The binder covers a stretch of helices and loops in the C-terminal half of a DUF2384 domain-containing protein from Hyphomicrobiales. This surface mixes nonpolar side chains, charged groups and exposed backbone.

The target sequence: MFTPRELEIAASAVVRLFRKWDLSDGTACQILGNLAPETYSAWQRSDFGQIDQDVGIRLSLLIGIHKCLRTLFKDPERGYSWIRIANSAFDHLPPLEVMAKGDIASLAYVRARLETMMTDVSSW

The starting binder, a nanobody: QVQLQESGGGLVQPGGSLRLSCAASGDVSSIVVMGWYRQSPGKQRELVATILQTGRTKHVYSVKGRFTISRENAKNAWYLQMNSLKPEDTGVYYCHARTESMPGSWGQGTQVTVSS

Co-folded model of the target and the binder:
């Protein structure tokens, strides 16, 4: 369960991330599970209101994706542009198109692929 | 595409040292993670160490303190320094590059044999 404060902080962080990714408001709303455009506009003005727990899960996954990109790419701009590069791991779609499907599973898959790319040392 | 060539393997006595090299050519700037893997006879290929584009490294427990992965940017080369070698380190060592958008690329491997 996310607290209201945690949700607000996460939403603020994701709005800043989406600006770095240079997303249209429409795409941003799609990624957030078809968030109402007026709700997203309010977030851009730091008016967060009540944020649903399922939106919170999406926010958390997006922050995780951002963290992975910042760890992998020495130049942050390469990390921001990565979401638009057609990628064999995603059936030759850009990761942005996968995220824009709007379901939690798609976000989780993008994050998981980035984590695999970083190569965690398994127990063996 | 990225092409990888390993070198530096050989026969060494227990306690000895070897330095493996992985030379990369092609779209080298697209490499985000480089890893060394090894395959012992009759076993599956396993991760040994990784280095990220940022320079952050990880080593598996069994080689920690003995092996060090590193990179030389000027030569598009990555290294695995192997010290205090043991017979169980015997195997074929491969480098593997992960790129921004393409499937990973493997080298052809270099044999390391630790035997008295």
């Amino acid at each position: 369960m996310f607290t209201p404060r945690e949700l607000e902080i996460a939403a603020s962080a994701v709005v800043r991330l989406f600006r770095k990714w240079d997303l249209s408001d429409g795409t941003a709303c799609q990624i957030l599970g078809n968030l109402a455009p007026e709700t997203y506009s309010a977030w851009q003005r730091s008016d967060f209101g009540q944020i649903d727990q399922d939106v919170g899960i999406r926010l958390s996954l997006l922050i995780g994706i951002h963290k992975c990109l910042r760890t992998l790419f020495k130049d942050p701009e390469r990390g921001y542009s990565w979401i638009r590069i057609a990628n064999s791991a995603f059936d030759h779609l850009p990761p942005l198109e996968v995220m824009a499907k709007g379901d939690i599973a798609s976000l989780a898959y993008v994050r998981a692929r980035l984590e695999t790319m970083m190569t965690d040392v398994s127990s063996w | 595409q990225v092409q990888l060539q390993e070198s530096g393997g050989g026969l060494v006595q227990p306690g000895g040292s070897l330095r493996l090299s992985c030379a990369a050519s092609g779209d080298v700037s697209s490499i985000v993670v480089m890893g060394w893997y090894r395959q012992s006879p009759g076993k599956q290929r396993e991760l040994v160490a990784t280095i990220l584009q940022t320079g952050r490294t990880k080593h598996v427990y069994s080689v920690k303190g003995r092996f060090t992965i590193s990179r030389e940017n000027a030569k598009n080369a990555w290294y695995l320094q192997m010290n205090s070698l043991k017979p169980e380190d015997t195997g074929v060592y491969y480098c593997h590059a992960r790129t921004e958008s393409m499937p990973g690329s493997w080298g052809q491997g270099t044999q390391v044999t630790v035997s008295s």

Residues are numbered sequentially along each chain, without an antibody numbering scheme. All structures and outcomes here are computed, and no affinity has been measured. Each candidate is made from the working design, the best so far, and compared with it.

At the start, the binder's Val32 in CDR1 rests against target Leu72, Phe73 and Met117. CDR2 runs beside target residues 71 to 74, while CDR3 reaches from target Arg78 and Ser88 across to Met117.

The first candidate, S101M, is predicted to diminish binding greatly. The binder's Ser101, in CDR3, shares a main-chain hydrogen bond with target Ser88. Methionine could in principle make the same bond, but the complex can no longer be modelled reliably, suggesting that the longer side chain disturbs the fit of the loop.

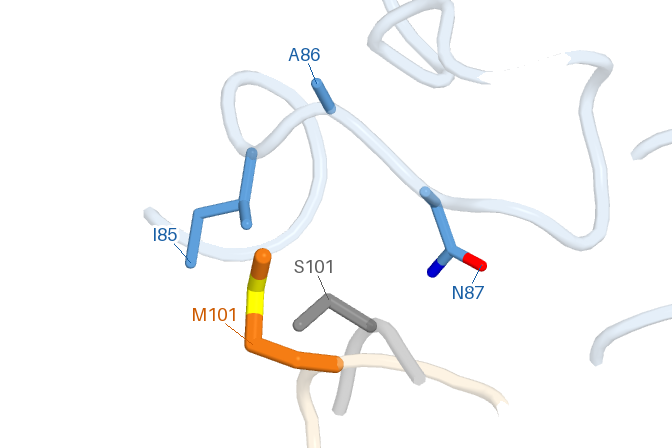
S101M beside target Ile85, Ala86 and Asn87, with the old side chain in gray, the new one in orange and target residues in blue. Each close-up shows one of several predicted models, with close polar atoms joined by dashes; only those that persist from model to model count as bonds in the text.

T99I ranks worse. The binder's Thr99, also in CDR3, only grazes target Met117, and isoleucine leaves the binding geometry uncertain. So marginal a contact does not explain the decline.

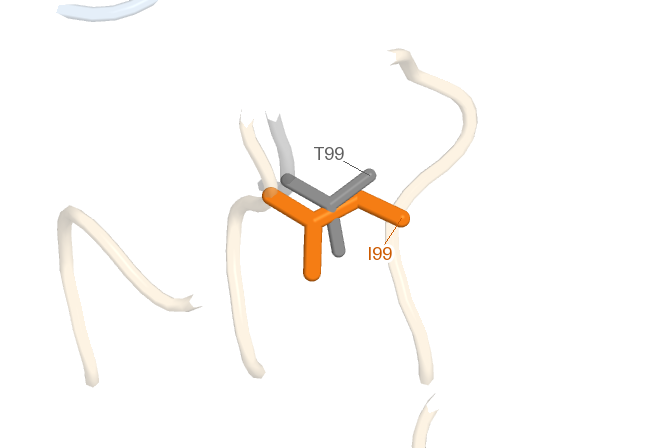
T99I, with no target residue near enough to be drawn.

S101W is strongly disfavored by the calculation. A bulky indole replaces the small serine whose backbone pairs with target Ser88, and no dependable complex emerges. The neighboring target loop may leave too little room for the ring.

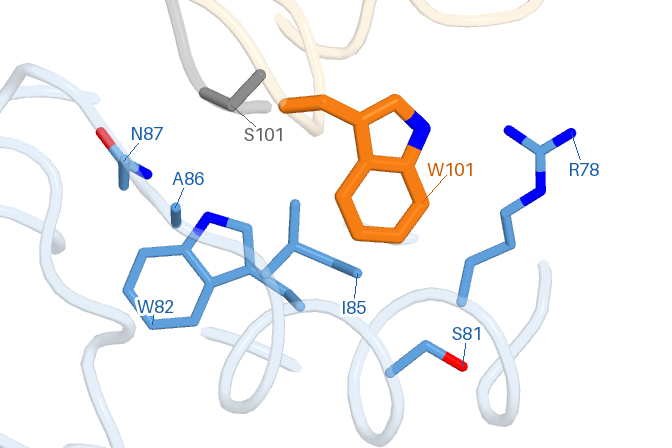
S101W with target Arg78, Ser81, Trp82, Ile85, Ala86 and Asn87.

S101L is expected to reduce affinity sharply, and the binder's placement against target Ser88 is again unresolved. Flexible, aromatic and branched replacements all add bulk and remove a hydroxyl, so either property may be what matters at binder position 101.

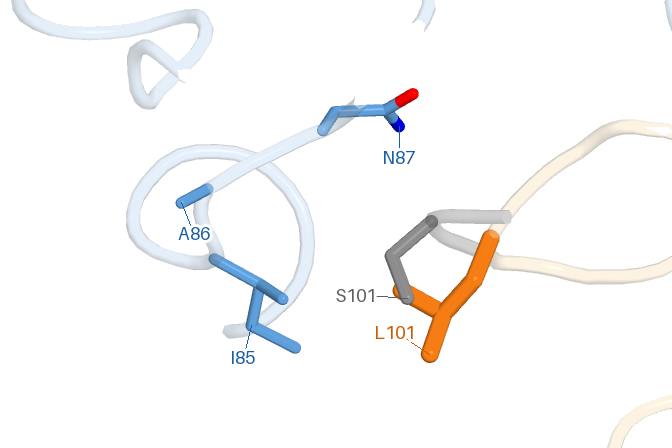
S101L next to target Ile85, Ala86 and Asn87.

With R98S, the candidate ranks far worse. The binder's Arg98, in CDR3, hydrogen-bonds to the backbone of target Thr116 and Met117 and lies against the methionine. Serine yields no trustworthy arrangement, probably because it has neither the reach nor the hydrogen-bond donors of arginine.

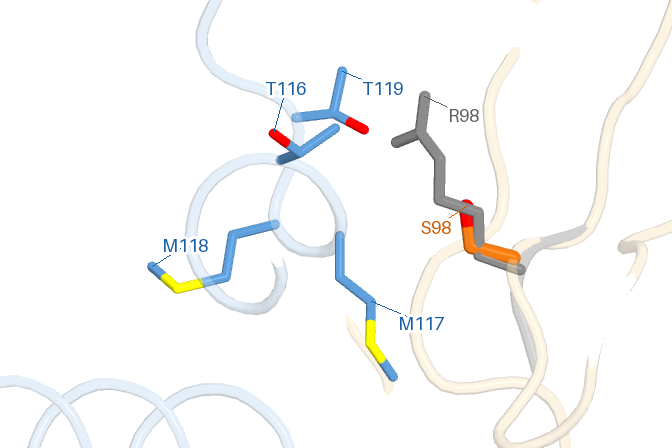
R98S laid onto the earlier design's pose, with target Thr116, Met117, Met118 and Thr119.

The pair T50V/E100T is predicted to weaken binding severely. The binder's Thr50, in CDR2, touches target Thr119. Its Glu100, in CDR3, contacts target Phe73, forms a salt bridge with Arg78 and hydrogen-bonds through its backbone to Trp82 and Asn87. The variant cannot be positioned with confidence. Loss of the charge is a plausible cause, but the two mutations are not separated here.

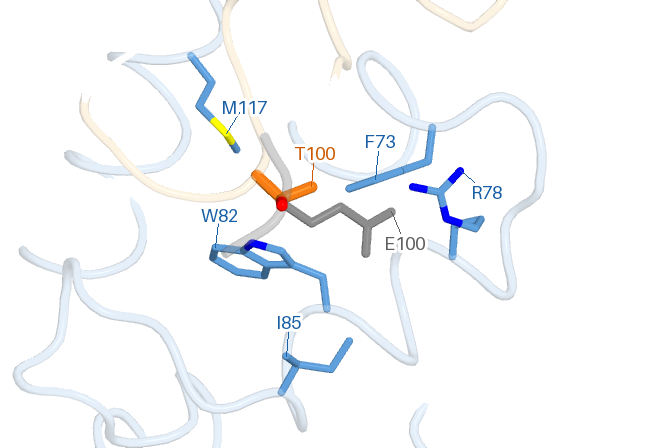
E100T among target Phe73, Arg78, Trp82, Ile85 and Met117.

R56I is expected to enhance affinity. At this CDR2 position, both arginine and isoleucine merely brush target Thr71, so the contacts do not account for the gain. Removing a positive charge might help near a target patch that carries lysine and arginine. Ile56 enters the working design.

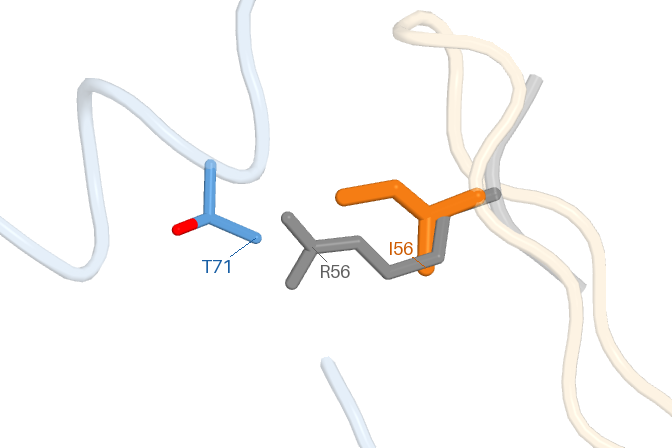
R56I beside target Thr71.

Q53R/M102F ranks far worse. The binder's Gln53, in CDR2, leans on target Lys74 and hydrogen-bonds to its backbone, while Met102, in CDR3, touches target Asn87, Ala89, Arg113 and Met117. No reliable complex is found after the change. An arginine near target Lys74 and Arg78 could be repelled, although this candidate alone cannot assign the loss to either mutation.

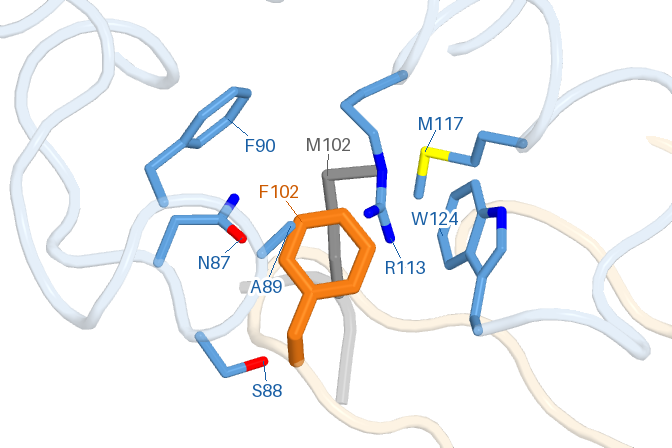
M102F laid onto the earlier design's pose, with target residues including Asn87, Ala89, Arg113 and Met117.

The calculation heavily disfavors R98I. In the working design, the binder's Arg98 lies against target Met117 and Val121 and bonds to the backbone of Thr116 and Met117. Isoleucine offers nonpolar surface but no side-chain donor, and its complex is poorly defined. Together with the serine result, this suggests that the site needs a long side chain with a hydrogen-bonding tip.

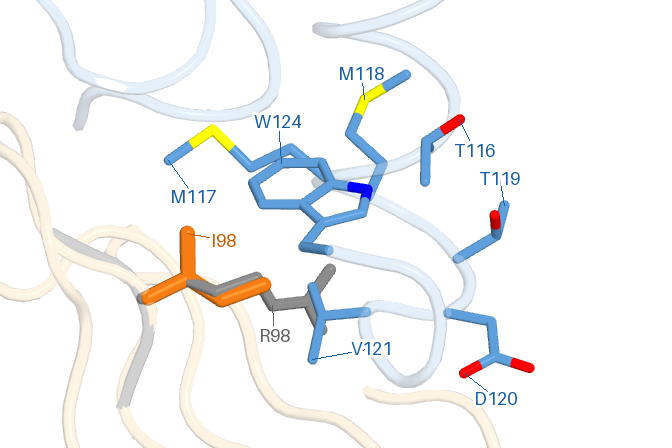
R98I laid onto the earlier design's pose, with target residues 116 to 121 and Trp124.

S30D is predicted to diminish binding. The binder's Ser30, in CDR1, has only a glancing contact with target Arg78, and aspartate turns this into a salt bridge. The new contact therefore does not explain the result. One possibility is that the cost of stripping water from the carboxylate outweighs the attraction.

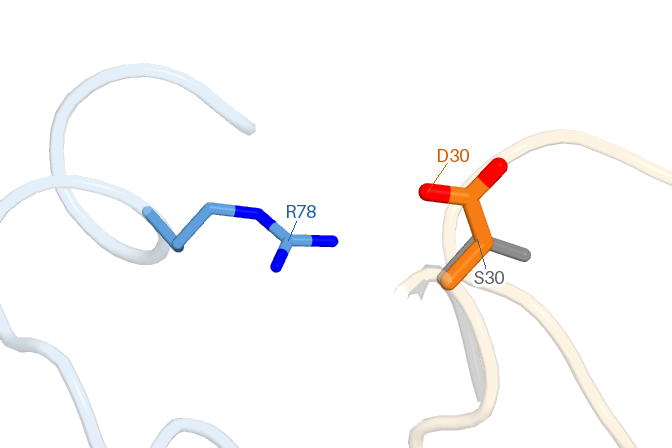
S30D beside target Arg78.

Q53D/M102F is favored by the calculation. The binder's Asp53 keeps the hydrogen bond to the backbone of target Lys74 and adds a salt bridge with Arg78. Phe102 retains the contact with target Ala89, gives up methionine's other contacts and hydrogen-bonds through its backbone to Ser88. The binder's Glu100 also comes to rest on target Ile85.

This candidate differs from Q53R/M102F only at position 53, so aspartate is clearly preferred to arginine there, as the nearby positive charges would suggest. Whether phenylalanine itself helps is unknown. Both mutations are carried forward.

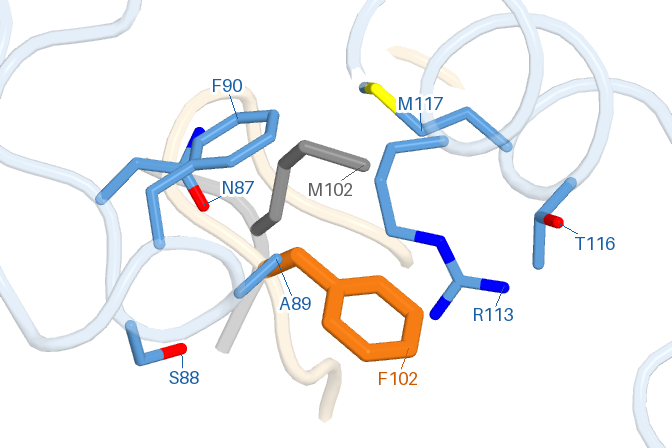
M102F with target residues including Asn87, Ser88, Ala89, Arg113 and Met117.

For T54W, a large loss of affinity is predicted. The binder's Thr54, in CDR2, hydrogen-bonds to the backbone of target Thr71 and sits against Thr71 and Phe73. Tryptophan removes the hydroxyl and probably crowds this close approach, and the model settles on no convincing fit.

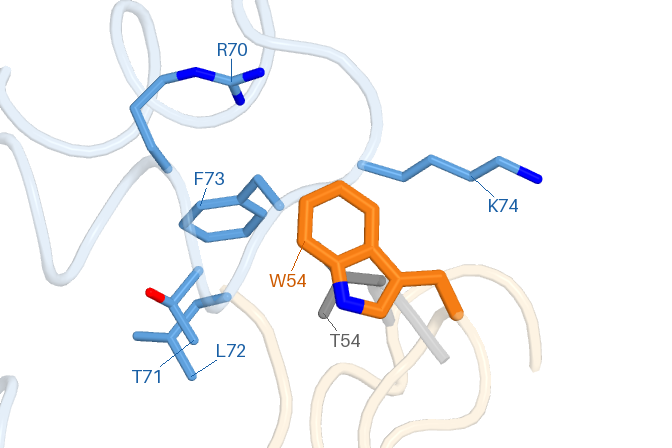
T54W alongside target Arg70, Thr71, Leu72, Phe73 and Lys74.

T54S is predicted to boost binding. Serine keeps the bond to the backbone of target Thr71 while giving up threonine's nonpolar contacts. The binder's Ser54 and Asp53 now both form main-chain hydrogen bonds with target Leu72, and Asp53 meets Phe73, although Phe102 loses its main-chain pairing with target Ser88. Dropping a methyl group appears to let CDR2 settle closer to the target backbone. Ser54 joins the working design.

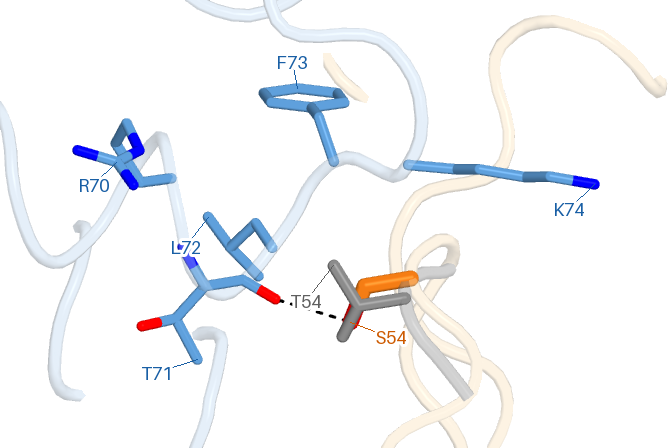
T54S alongside target Arg70, Thr71, Leu72, Phe73 and Lys74.

D53G/S101A ranks far worse. Glycine removes the binder's carboxylate that pairs with target Arg78, and alanine removes the hydroxyl from the residue that bonds to target Ser88. The resulting complex is too uncertain to interpret, and either mutation, or both, could be responsible.

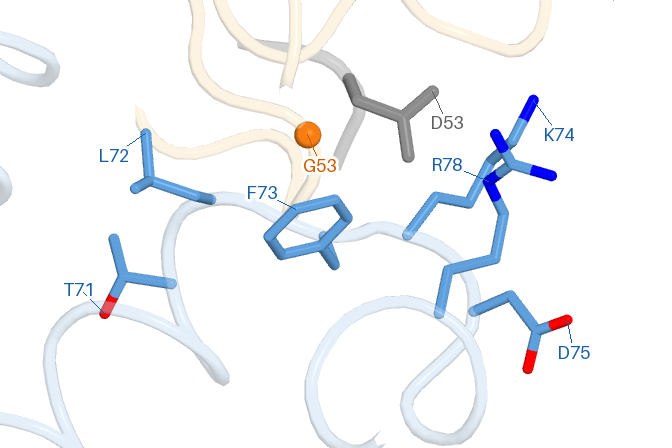
D53G with target residues 71 to 75 and Arg78.

T99D is expected to reduce affinity. Like threonine, aspartate hardly reaches target Met117, and the binder's Phe102 gains a contact with target Arg113, neither of which explains a loss. Since a nonpolar and an acidic replacement both rank lower, Thr99 may help to shape CDR3.

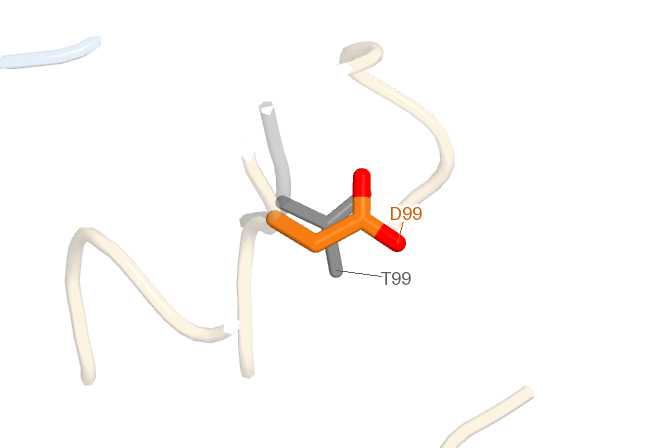
T99D, with no target residue within drawing range.

E100L is predicted to diminish binding markedly. Leucine nestles among target Phe73, Trp82, Leu114 and Met117 and keeps the backbone bond to Asn87, and the binder's Tyr37 gains a hydrogen bond to target Asp120. However, the salt bridge with target Arg78, the bond to Trp82 and the contact with Ile85 disappear, and the binder's Val32 and Val33 lose touch with target Met117. The new hydrophobic contacts apparently cannot replace the charge pair and the fit that accompanies it.

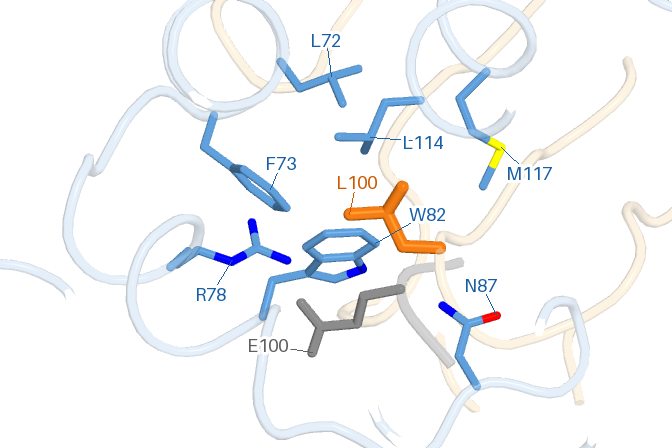
E100L among target residues including Phe73, Arg78, Trp82, Leu114 and Met117.

S30Y leaves predicted affinity essentially unchanged. Tyrosine, like serine, only skims target Arg78. Elsewhere, the binder's Ser101 gains a contact with target Asn87 and Glu100 loses one with Ile85. Position 30 seems to have room for a ring but little use for it, and the working design keeps serine.

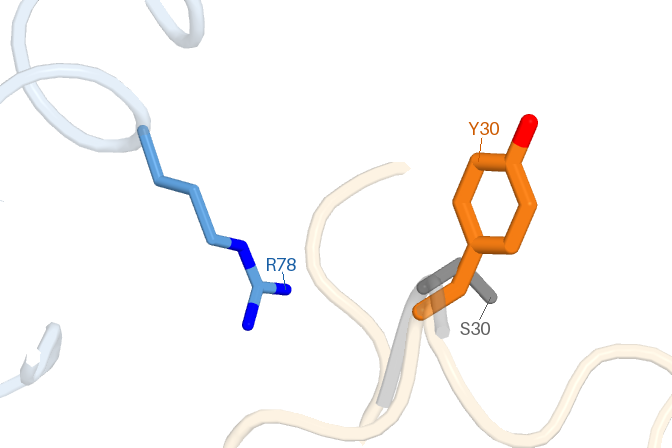
S30Y beside target Arg78.

D53I is strongly disfavored by the calculation. The binder's Asp53 engages target Leu72, Phe73, Lys74 and Arg78, whereas the isoleucine variant has no credible placement. A branched hydrocarbon can neither pair with arginine nor hydrogen-bond to the target backbone, which probably explains the loss.

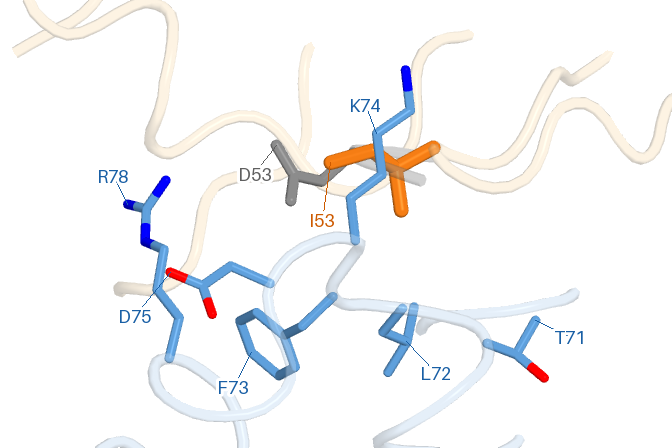
D53I with target residues 71 to 75 and Arg78.

D53Q, which restores the starting residue, ranks far worse. Glutamine keeps the hydrogen bond to the backbone of target Lys74 but loses the salt bridge with Arg78, the main-chain bond with Leu72 and the contact with Phe73. This single mutation isolates the value of Asp53 in the working design, where its charge and shorter reach both plausibly contribute.

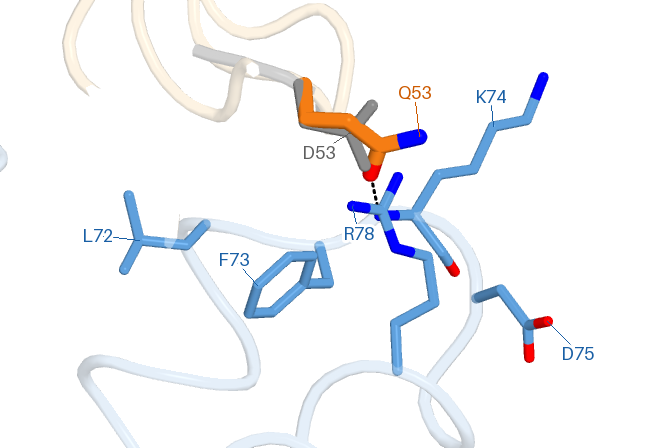
D53Q with target Leu72, Phe73, Lys74, Asp75 and Arg78.

The best design overall carries Q53D/T54S/R56I/M102F. It ranks far better than the starting nanobody, and its interface is predicted with moderate confidence.

Its sequence: QVQLQESGGGLVQPGGSLRLSCAASGDVSSIVVMGWYRQSPGKQRELVATILDSGITKHVYSVKGRFTISRENAKNAWYLQMNSLKPEDTGVYYCHARTESFPGSWGQGTQVTVSS

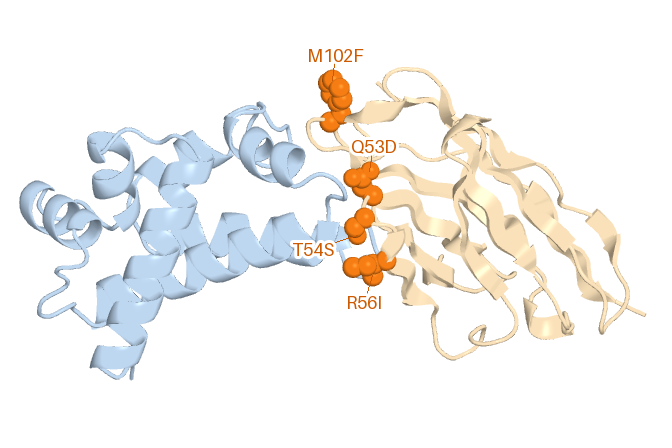
The whole final complex, with the target in pale blue, the binder in pale orange and the side chains that differ from the start as orange spheres.

For this target, the predictions favor a binder that pairs with Arg78 and hydrogen-bonds to exposed backbone. Acidic residues at binder positions 53 and 100, aspartate and glutamate respectively, supply the charge pairing. A small hydroxyl side chain at 54 suits the approach to target Thr71 and Leu72. Arg98 reaches the target backbone around Met117, and Ser101 lies against target Ser88. The binder's Val32, Val33 and Leu52 provide nonpolar contact across target Thr71, Leu72, Phe73 and Met117, although these positions are untested. Isoleucine is preferred to arginine at binder position 56 and threonine is best retained at 99, for reasons the contacts leave open, while Phe102 has no demonstrated benefit of its own.

The calculations argue against bulk at binder positions 54 and 101, against shortening Arg98, and against neutral or positive replacements for the two acids. They also discourage adding an acid at position 30, because a salt bridge to target Arg78 is expected to help only from a position that suits it.